# Editing a nanobody against a PrcB C-terminal domain

A protein surface made of strands and loops poses two chemical problems at once. Exposed backbone needs hydrogen-bond partners in precise positions, while the greasy and charged side chains around it each need suitable neighbours. That was the task for a 126-residue nanobody directed at the PrcB C-terminal domain-containing protein of Tamilnaduibacter salinus. All structures and binding outcomes here came from computer predictions, and none was measured.

Target sequence: MIRIRWFAGLLASAALTGCAAIGSSGPVVTASLSSSHCGFTAEGLTLVSSESDWQQLQQDRVGALPPWPARDDRSMLVISMGERPTGGYSIEMRDARIRDELLVIDVLVERPGDGMVSQALTTPCAILNVPSEGWDEVVVKDKTDNLFYQKL

Starting nanobody: EVQLVESGGGLVQAGDSLRLSCTASGRTSSIYAMAWFRQAPGKEREFVSVINPRLDRIDYADSVRGRFSISADSAKNTVYLQMNSLKPEDTAVYYCAVSEGSGWFNVRDESYYSHWGQGTQVTVSS

Structure prediction before any mutation:
Amino acid sequence: MIRIRWFAGLLASAALTGCAAIGSSGPVVTASLSSSHCGFTAEGLTLVSSESDWQQLQQDRVGALPPWPARDDRSMLVISMGERPTGGYSIEMRDARIRDELLVIDVLVERPGDGMVSQALTTPCAILNVPSEGWDEVVVKDKTDNLFYQKL
Amino acid sequence: EVQLVESGGGLVQAGDSLRLSCTASGRTSSIYAMAWFRQAPGKEREFVSVINPRLDRIDYADSVRGRFSISADSAKNTVYLQMNSLKPEDTAVYYCAVSEGSGWFNVRDESYYSHWGQGTQVTVSS
Repeated sequence: MIRIRWFAGLLASAALTGCAAIGSSGPVVTASLSSSHCGFTAEGLTLVSSESDWQQLQQDRVGALPPWPARDDRSMLVISMGERPTGGYSIEMRDARIRDELLVIDVLVERPGDGMVSQALTTPCAILNVPSEGWDEVVVKDKTDNLFYQKL
Repeated sequence: EVQLVESGGGLVQAGDSLRLSCTASGRTSSIYAMAWFRQAPGKEREFVSVINPRLDRIDYADSVRGRFSISADSAKNTVYLQMNSLKPEDTAVYYCAVSEGSGWFNVRDESYYSHWGQGTQVTVSS
């Protein structure tokens, strides 16, 4: 008994492979910048969904922001610690995933130890390249410590 | 706009307890952190306690830790400060404050809070 679905299955597999191969192997969230001098003095999360808004943020700052994502299905998420009184602070993405429309971002936060640090003001942040869709809540955490939460 | 109304202040004796309440009204869905600050006569306003239910986090100033307890009732948009074992040095005007900020790094700073109540007087006599 020859099954017509064998021919359709082979053609469908080739078509699905061709359609599914575009850009699907990379991580869902990538870090674009981790810096102690981002120029964001307010603590919080900022989601930027257009290149024009990103360019406007760049015009308001001295330091260079990373370039806008080349893909048109991406947004930028700024995670700002706000202005800190000293050096020794940093925030860096370790991992991220989306579960049931919740974006979970694991970070490593460093704080100054007991030693001497610069007494200059700093503006630590992490900037992430995130999907524009598929989530409407975000939590940022360091191990078990929830640090930021936002519902969009 | 958010409006905050504190209540529960008064005159008590050292060792007594009081419970302060702060009820928020208006655009309350944007509130993440709810805090208490206090200002004693001749002193700067200081942090007492904060709760952020969305982060599942609470903090206390060292001077009140173990004696004061903060809690929230989200259905009533109300935060409470249970003050036990009161001392004369707890005498102050107590202010409720709320923040629309999503983070935890600046919750002890006055500048983190966008809306403030008018305050309620607590006086502890010796």

Numbering runs sequentially along each chain, without an antibody scheme. In the starting model, the nanobody's CDR2 lay against target residues D145 to Y149, and CDR1 touched Q150. CDR3 reached the same stretch as well as the target's E43, M81, R84 and V109.

## L55D + Y112F

Nanobody L55, in CDR2, packed against target residues N146 to Y149 and made a backbone hydrogen bond to N146. Y112, in CDR3, only grazed the target's E43.

Computed binding fell sharply, and no reliable complex emerged. Placing a carboxylate against a largely hydrophobic patch was a plausible cause, although the two edits were not separated.

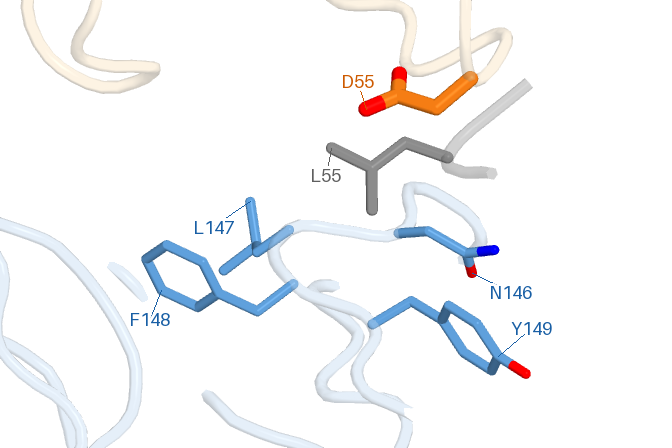
L55D beside target N146 to Y149, with the old side chain in gray, the new one in orange and target residues in blue. In every panel, a dashed line is a polar contact in that particular model; some don't hold up in repeat predictions, and the text doesn't count them.

## W104L + N106Y

In CDR3, W104 used its backbone to hydrogen-bond with the target's E43 and L147. N106 bonded to E43 and R84.

This pair was expected to reduce affinity greatly, and its placement was uncertain. Tyrosine may have been too bulky for the polar spot at 106, or the loop may have needed tryptophan to hold its shape.

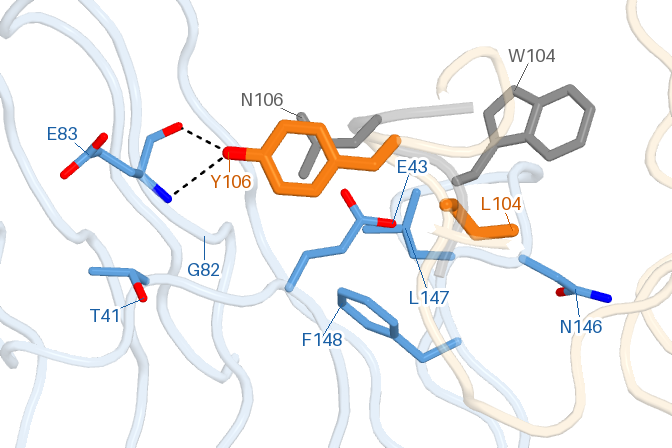
W104L + N106Y near target E43, G82, L147 and F148.

## S102K

S102, in CDR3, shared a main-chain hydrogen bond with the target's Y149.

With lysine there, computed binding dropped steeply and the model found no convincing pose. Lysine has the same backbone groups, so its long, charged side chain was probably hard to accommodate this close to the strand.

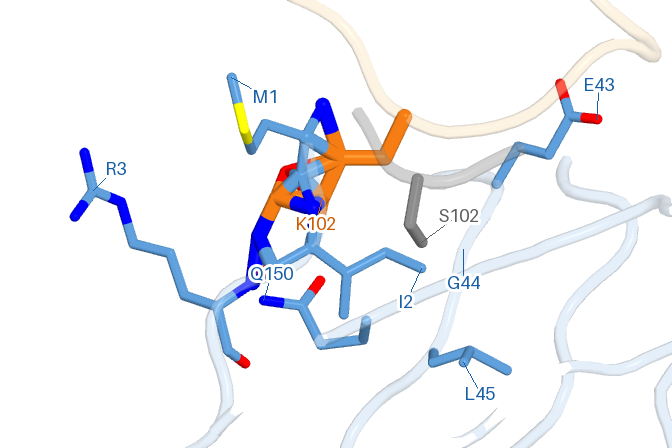
S102K near target E43, G44, L45 and Q150.

## R57F

R57, in CDR2, rested on the target's D145 and hydrogen-bonded to the backbone of N146.

A large loss of affinity was predicted, with no dependable docking. Phenylalanine can neither donate that bond nor complement an aspartate's charge, which likely explained the loss.

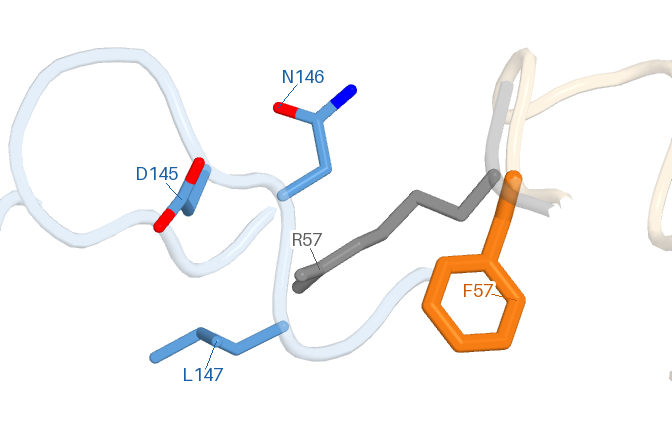
R57F overlaid on the earlier pose, with target D145, N146 and L147.

## G103K + Y112F

CDR3's G103 brushed the target's E43, L147 and F148, while Y112 lay at the fringe near E43.

Computed binding went far down, leaving the pose unresolved. Lysine might have crowded a turn where glycine fitted. However, both designs containing Y112F fared badly, so losing that hydroxyl could also have mattered.

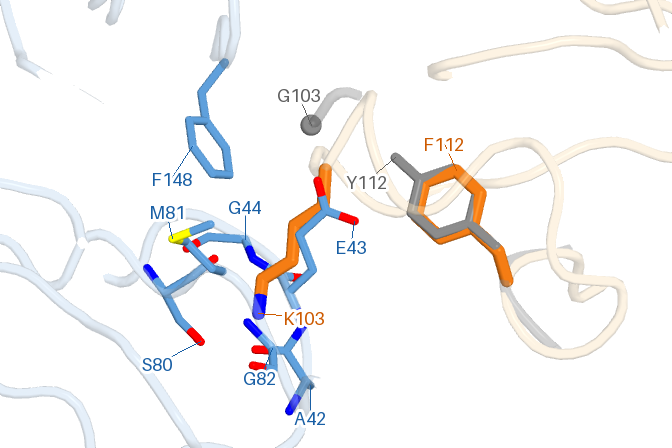
G103K + Y112F overlaid on the earlier pose, near target E43, G44, M81 and F148.

## R54K + I58T

Both positions lay in CDR2. R54 packed on the target's Y149, and I58 had no persistent target contact.

Together the edits were expected to enhance affinity, making this the best design so far, and both were carried forward. K54 still packed on Y149, as a long cationic side chain can against an aromatic ring, and T58 stayed off the target. These contacts did not explain the gain or show which edit supplied it.

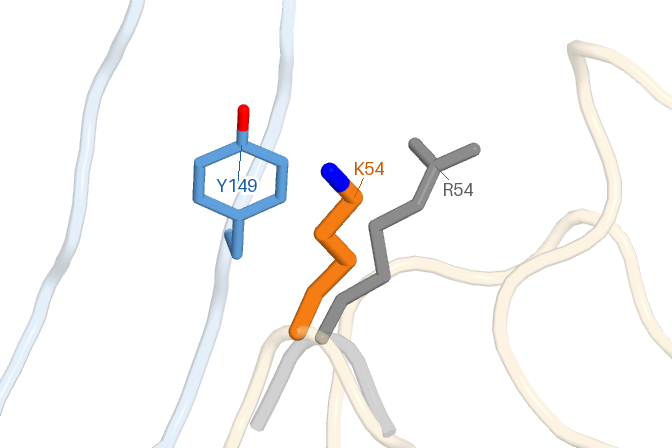
R54K beside target Y149.

## K54Y + G103S

The newly introduced K54 lay on the target's Y149, and G103 lightly touched E43, L147 and F148.

Computed binding was much lower than for the best design so far, and no trustworthy pose was found. Tyrosine removed a flexible, positive side chain, while serine added bulk and restricted the backbone at 103. Either could have been responsible.

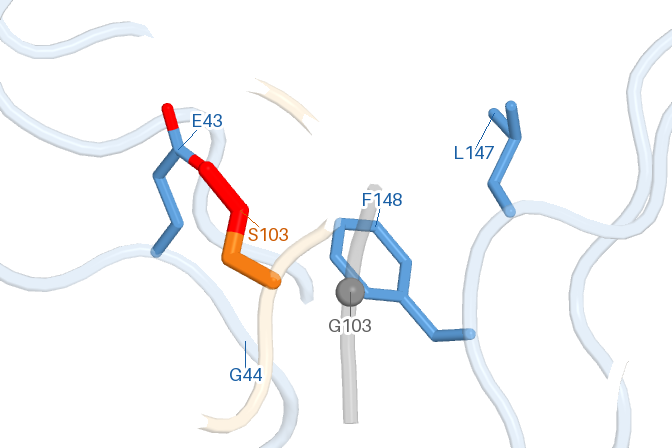
G103S near target E43, G44, L147 and F148.

## L55V

Nanobody L55 still spanned the target's N146, L147, F148 and Y149.

Valine alone was expected to reduce affinity severely, and the complex could not be placed with confidence. Being hydrophobic was apparently not enough. Valine is shorter and branches next to the backbone, so it probably could not cover the patch as leucine did.

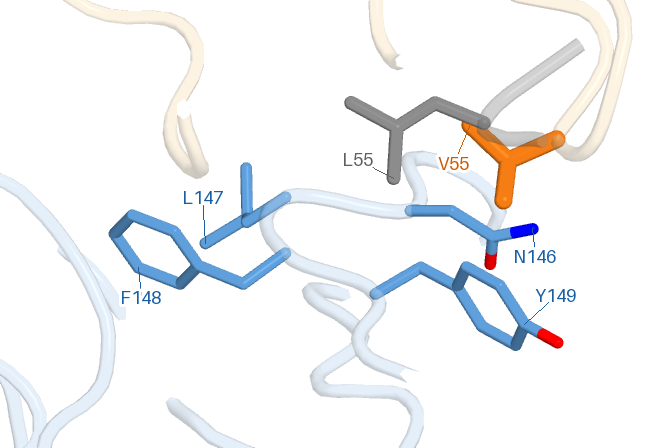
L55V against target N146 to Y149.

## N106S

Nanobody N106 hydrogen-bonded to the target's E43 and R84, with its backbone also bonding to E43.

Computed binding went up, and N106S joined the best design so far. Serine kept those bonds and also packed against E43, while neighbouring F105 gained a backbone hydrogen bond to R84. The shorter polar side chain seemed to let CDR3 settle closer to the two charged residues.

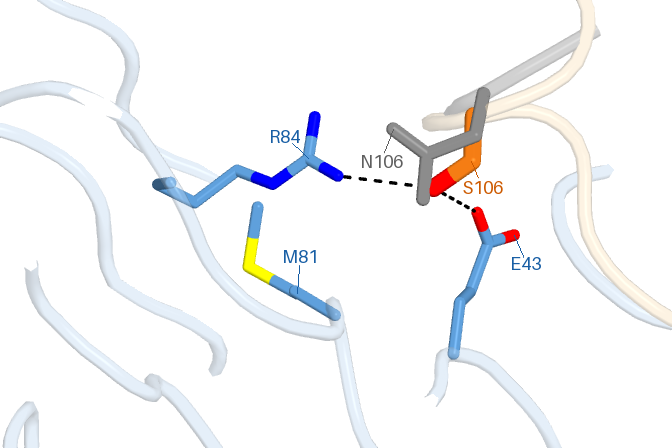
N106S with target E43, M81 and R84.

## Y32W + F105L

By this point, CDR1's Y32 packed on the target's Y149 and hydrogen-bonded to the K151 backbone. F105 sat among the target's E43, M81, V109, L147 and F148, with backbone bonds to E43 and R84.

The result was a steep fall in computed binding, without a credible pose. Removing tyrosine's hydroxyl and shrinking a well-surrounded hydrophobic residue could each have contributed.

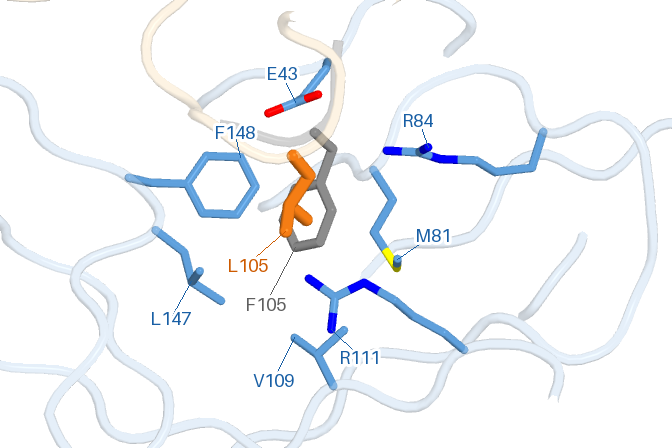
F105L among target E43, M81, V109, L147 and F148.

## S102P

Nanobody S102 now hydrogen-bonded to the backbone of target L45, in addition to its main-chain bond with Y149.

Proline was expected to reduce affinity greatly, and the model gave no firm placement. It removed the hydroxyl and stiffened the backbone, which the loop may not have accommodated with its existing neighbours.

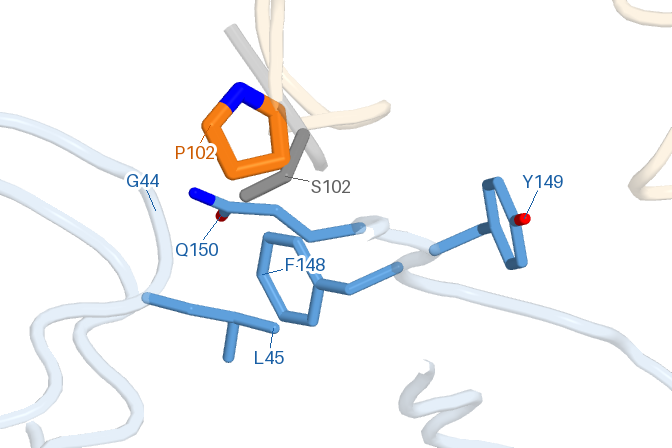
S102P near target G44, L45, Y149 and Q150.

## Y32W + L55Q

Nanobody Y32 contacted the target's Y149 and K151, and L55 covered N146 to Y149.

Computed binding went down heavily, with the pose left in doubt. Glutamine put a polar amide on the hydrophobic patch. That fitted a preference for leucine at 55, but Y32W prevented a clean attribution.

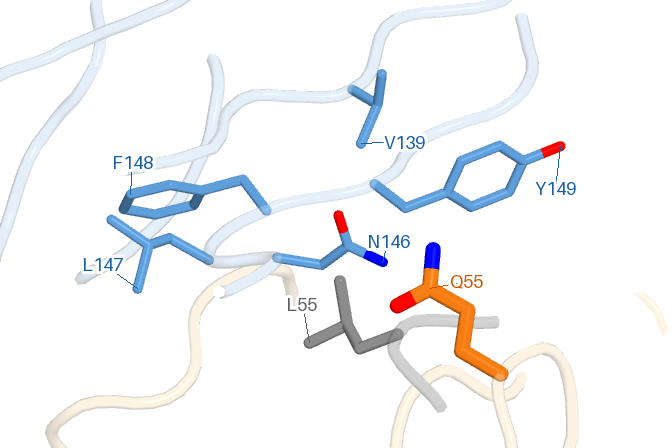
L55Q overlaid on the earlier pose, with target N146 to Y149.

## Y32W + G103K

These edits replaced Y32, which bonded to the target's K151 backbone, and G103, which skimmed E43, L147 and F148.

Expected affinity was far lower, and no reliable arrangement appeared. Every design with Y32W or a replacement for G103 had fared badly, but always with a second edit present. The case for keeping these residues was therefore only suggestive.

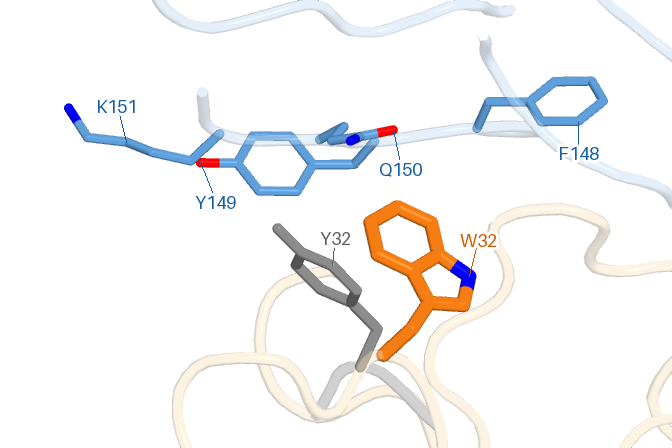
Y32W overlaid on the earlier pose, with target F148 to K151.

## S102P + V107T

Nanobody S102 bonded to the backbones of target L45 and Y149. V107, further along CDR3, had no lasting target contact.

Computed binding rose, and this became the best design so far, with both edits kept. P102 packed on G44, L45 and Q150 and retained the main-chain bond to Y149, necessarily through its carbonyl, since proline has no backbone NH. T107 made no steady contact.

Proline alone had fared very badly in the same background, so V107T made the difference between those two designs. It may have helped the loop accommodate the ring, but the contacts did not show how, and V107T was never tried alone.

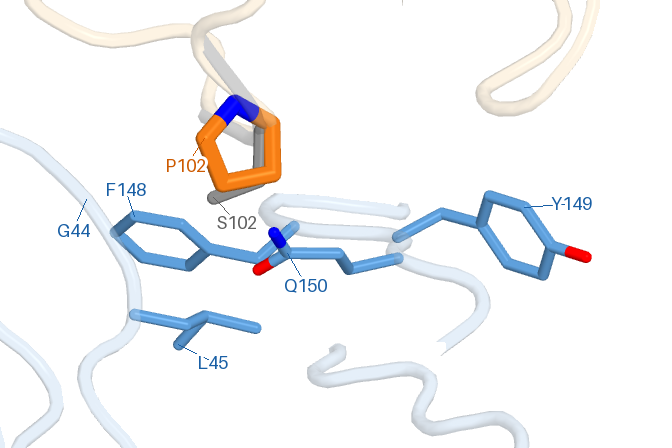
S102P with target G44, L45, Y149 and Q150.

## A33N + S106G

A33, in CDR1, did not consistently touch the target. S106 hydrogen-bonded to the target's E43 and R84.

This combination was expected to reduce affinity drastically and gave no secure pose. Glycine removed the hydroxyl and may have loosened CDR3, while asparagine at 33 could have disturbed the nanobody's own packing.

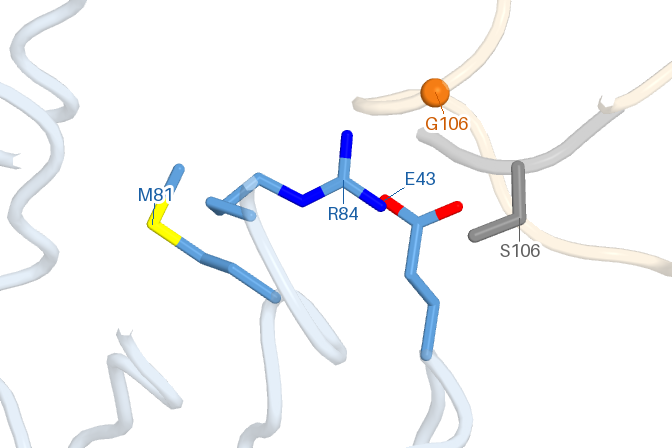
S106G near target E43, M81 and R84.

## F105L

Nanobody F105 packed against the target's E43, M81, V109, L147 and F148, and its backbone bonded to E43 and R84.

Computed binding went down. Leucine kept its packing on E43, M81 and F148 and the bond to E43, but lost V109, L147 and the bond to R84. The smaller side chain apparently underfilled the space that the aromatic ring had occupied.

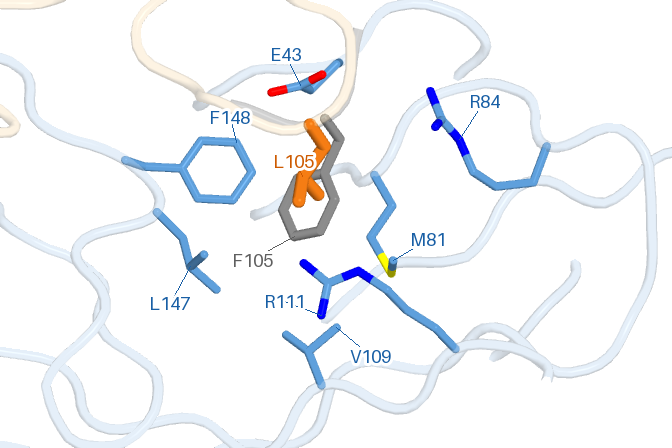
F105L with target M81, R84, V109, L147 and F148.

## S106N

This edit restored the original asparagine in place of S106, which bonded to the target's E43 and R84.

The reversal was expected to reduce affinity. Asparagine made the same bonds, but P102 lost its packing on target L45, while R57 regained contact with D145. The larger residue may have shifted the loop. Serine had now come out ahead in two backgrounds.

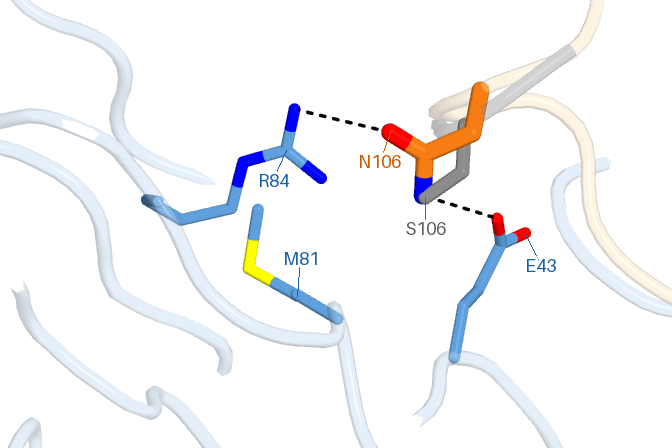
S106N beside target E43, M81 and R84.

## The final design and what the target wants

The best design overall carried R54K + I58T + S102P + N106S + V107T. Its computed binding was far above that of the start, and its interface was predicted with confidence.

Final nanobody: EVQLVESGGGLVQAGDSLRLSCTASGRTSSIYAMAWFRQAPGKEREFVSVINPKLDRTDYADSVRGRFSISADSAKNTVYLQMNSLKPEDTAVYYCAVSEGPGWFSTRDESYYSHWGQGTQVTVSS

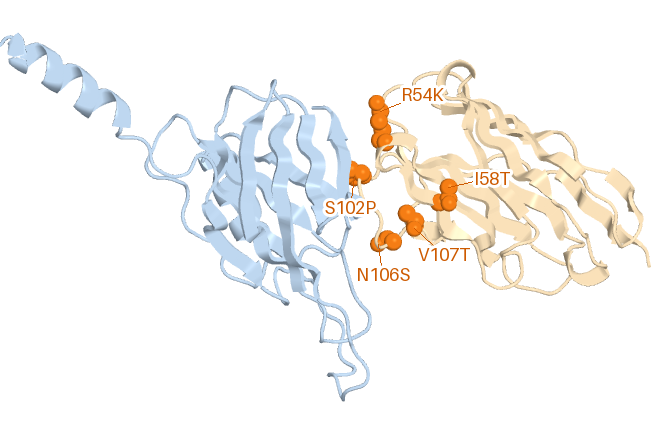
The final complex, with the target in pale blue, the nanobody in pale orange and side chains that differ from the start as orange spheres.

The predictions favored a binder that pairs its CDR3 backbone with the target's L147 and Y149, through positions 104 and 102, and supports that pairing with closely fitted hydrophobic side chains. Leucine suited position 55, against N146 to Y149, and phenylalanine suited position 105, against M81, V109, L147 and F148. Shrinking either lowered computed binding.

At the polar edges, the models preferred a small serine at 106 for the target's E43 and R84, and arginine at 57 for the N146 backbone. Lysine at 54, lying on Y149, was favored together with T58. Proline at 102 was favored only alongside T107. Y32, G103, W104 and Y112 appeared worth keeping, although none was changed alone.

The edits to avoid, by these predictions, were lysine at 102, phenylalanine at 57 and, less certainly, polar residues at 55, added bulk at 103, and tyrosine or glycine at 106.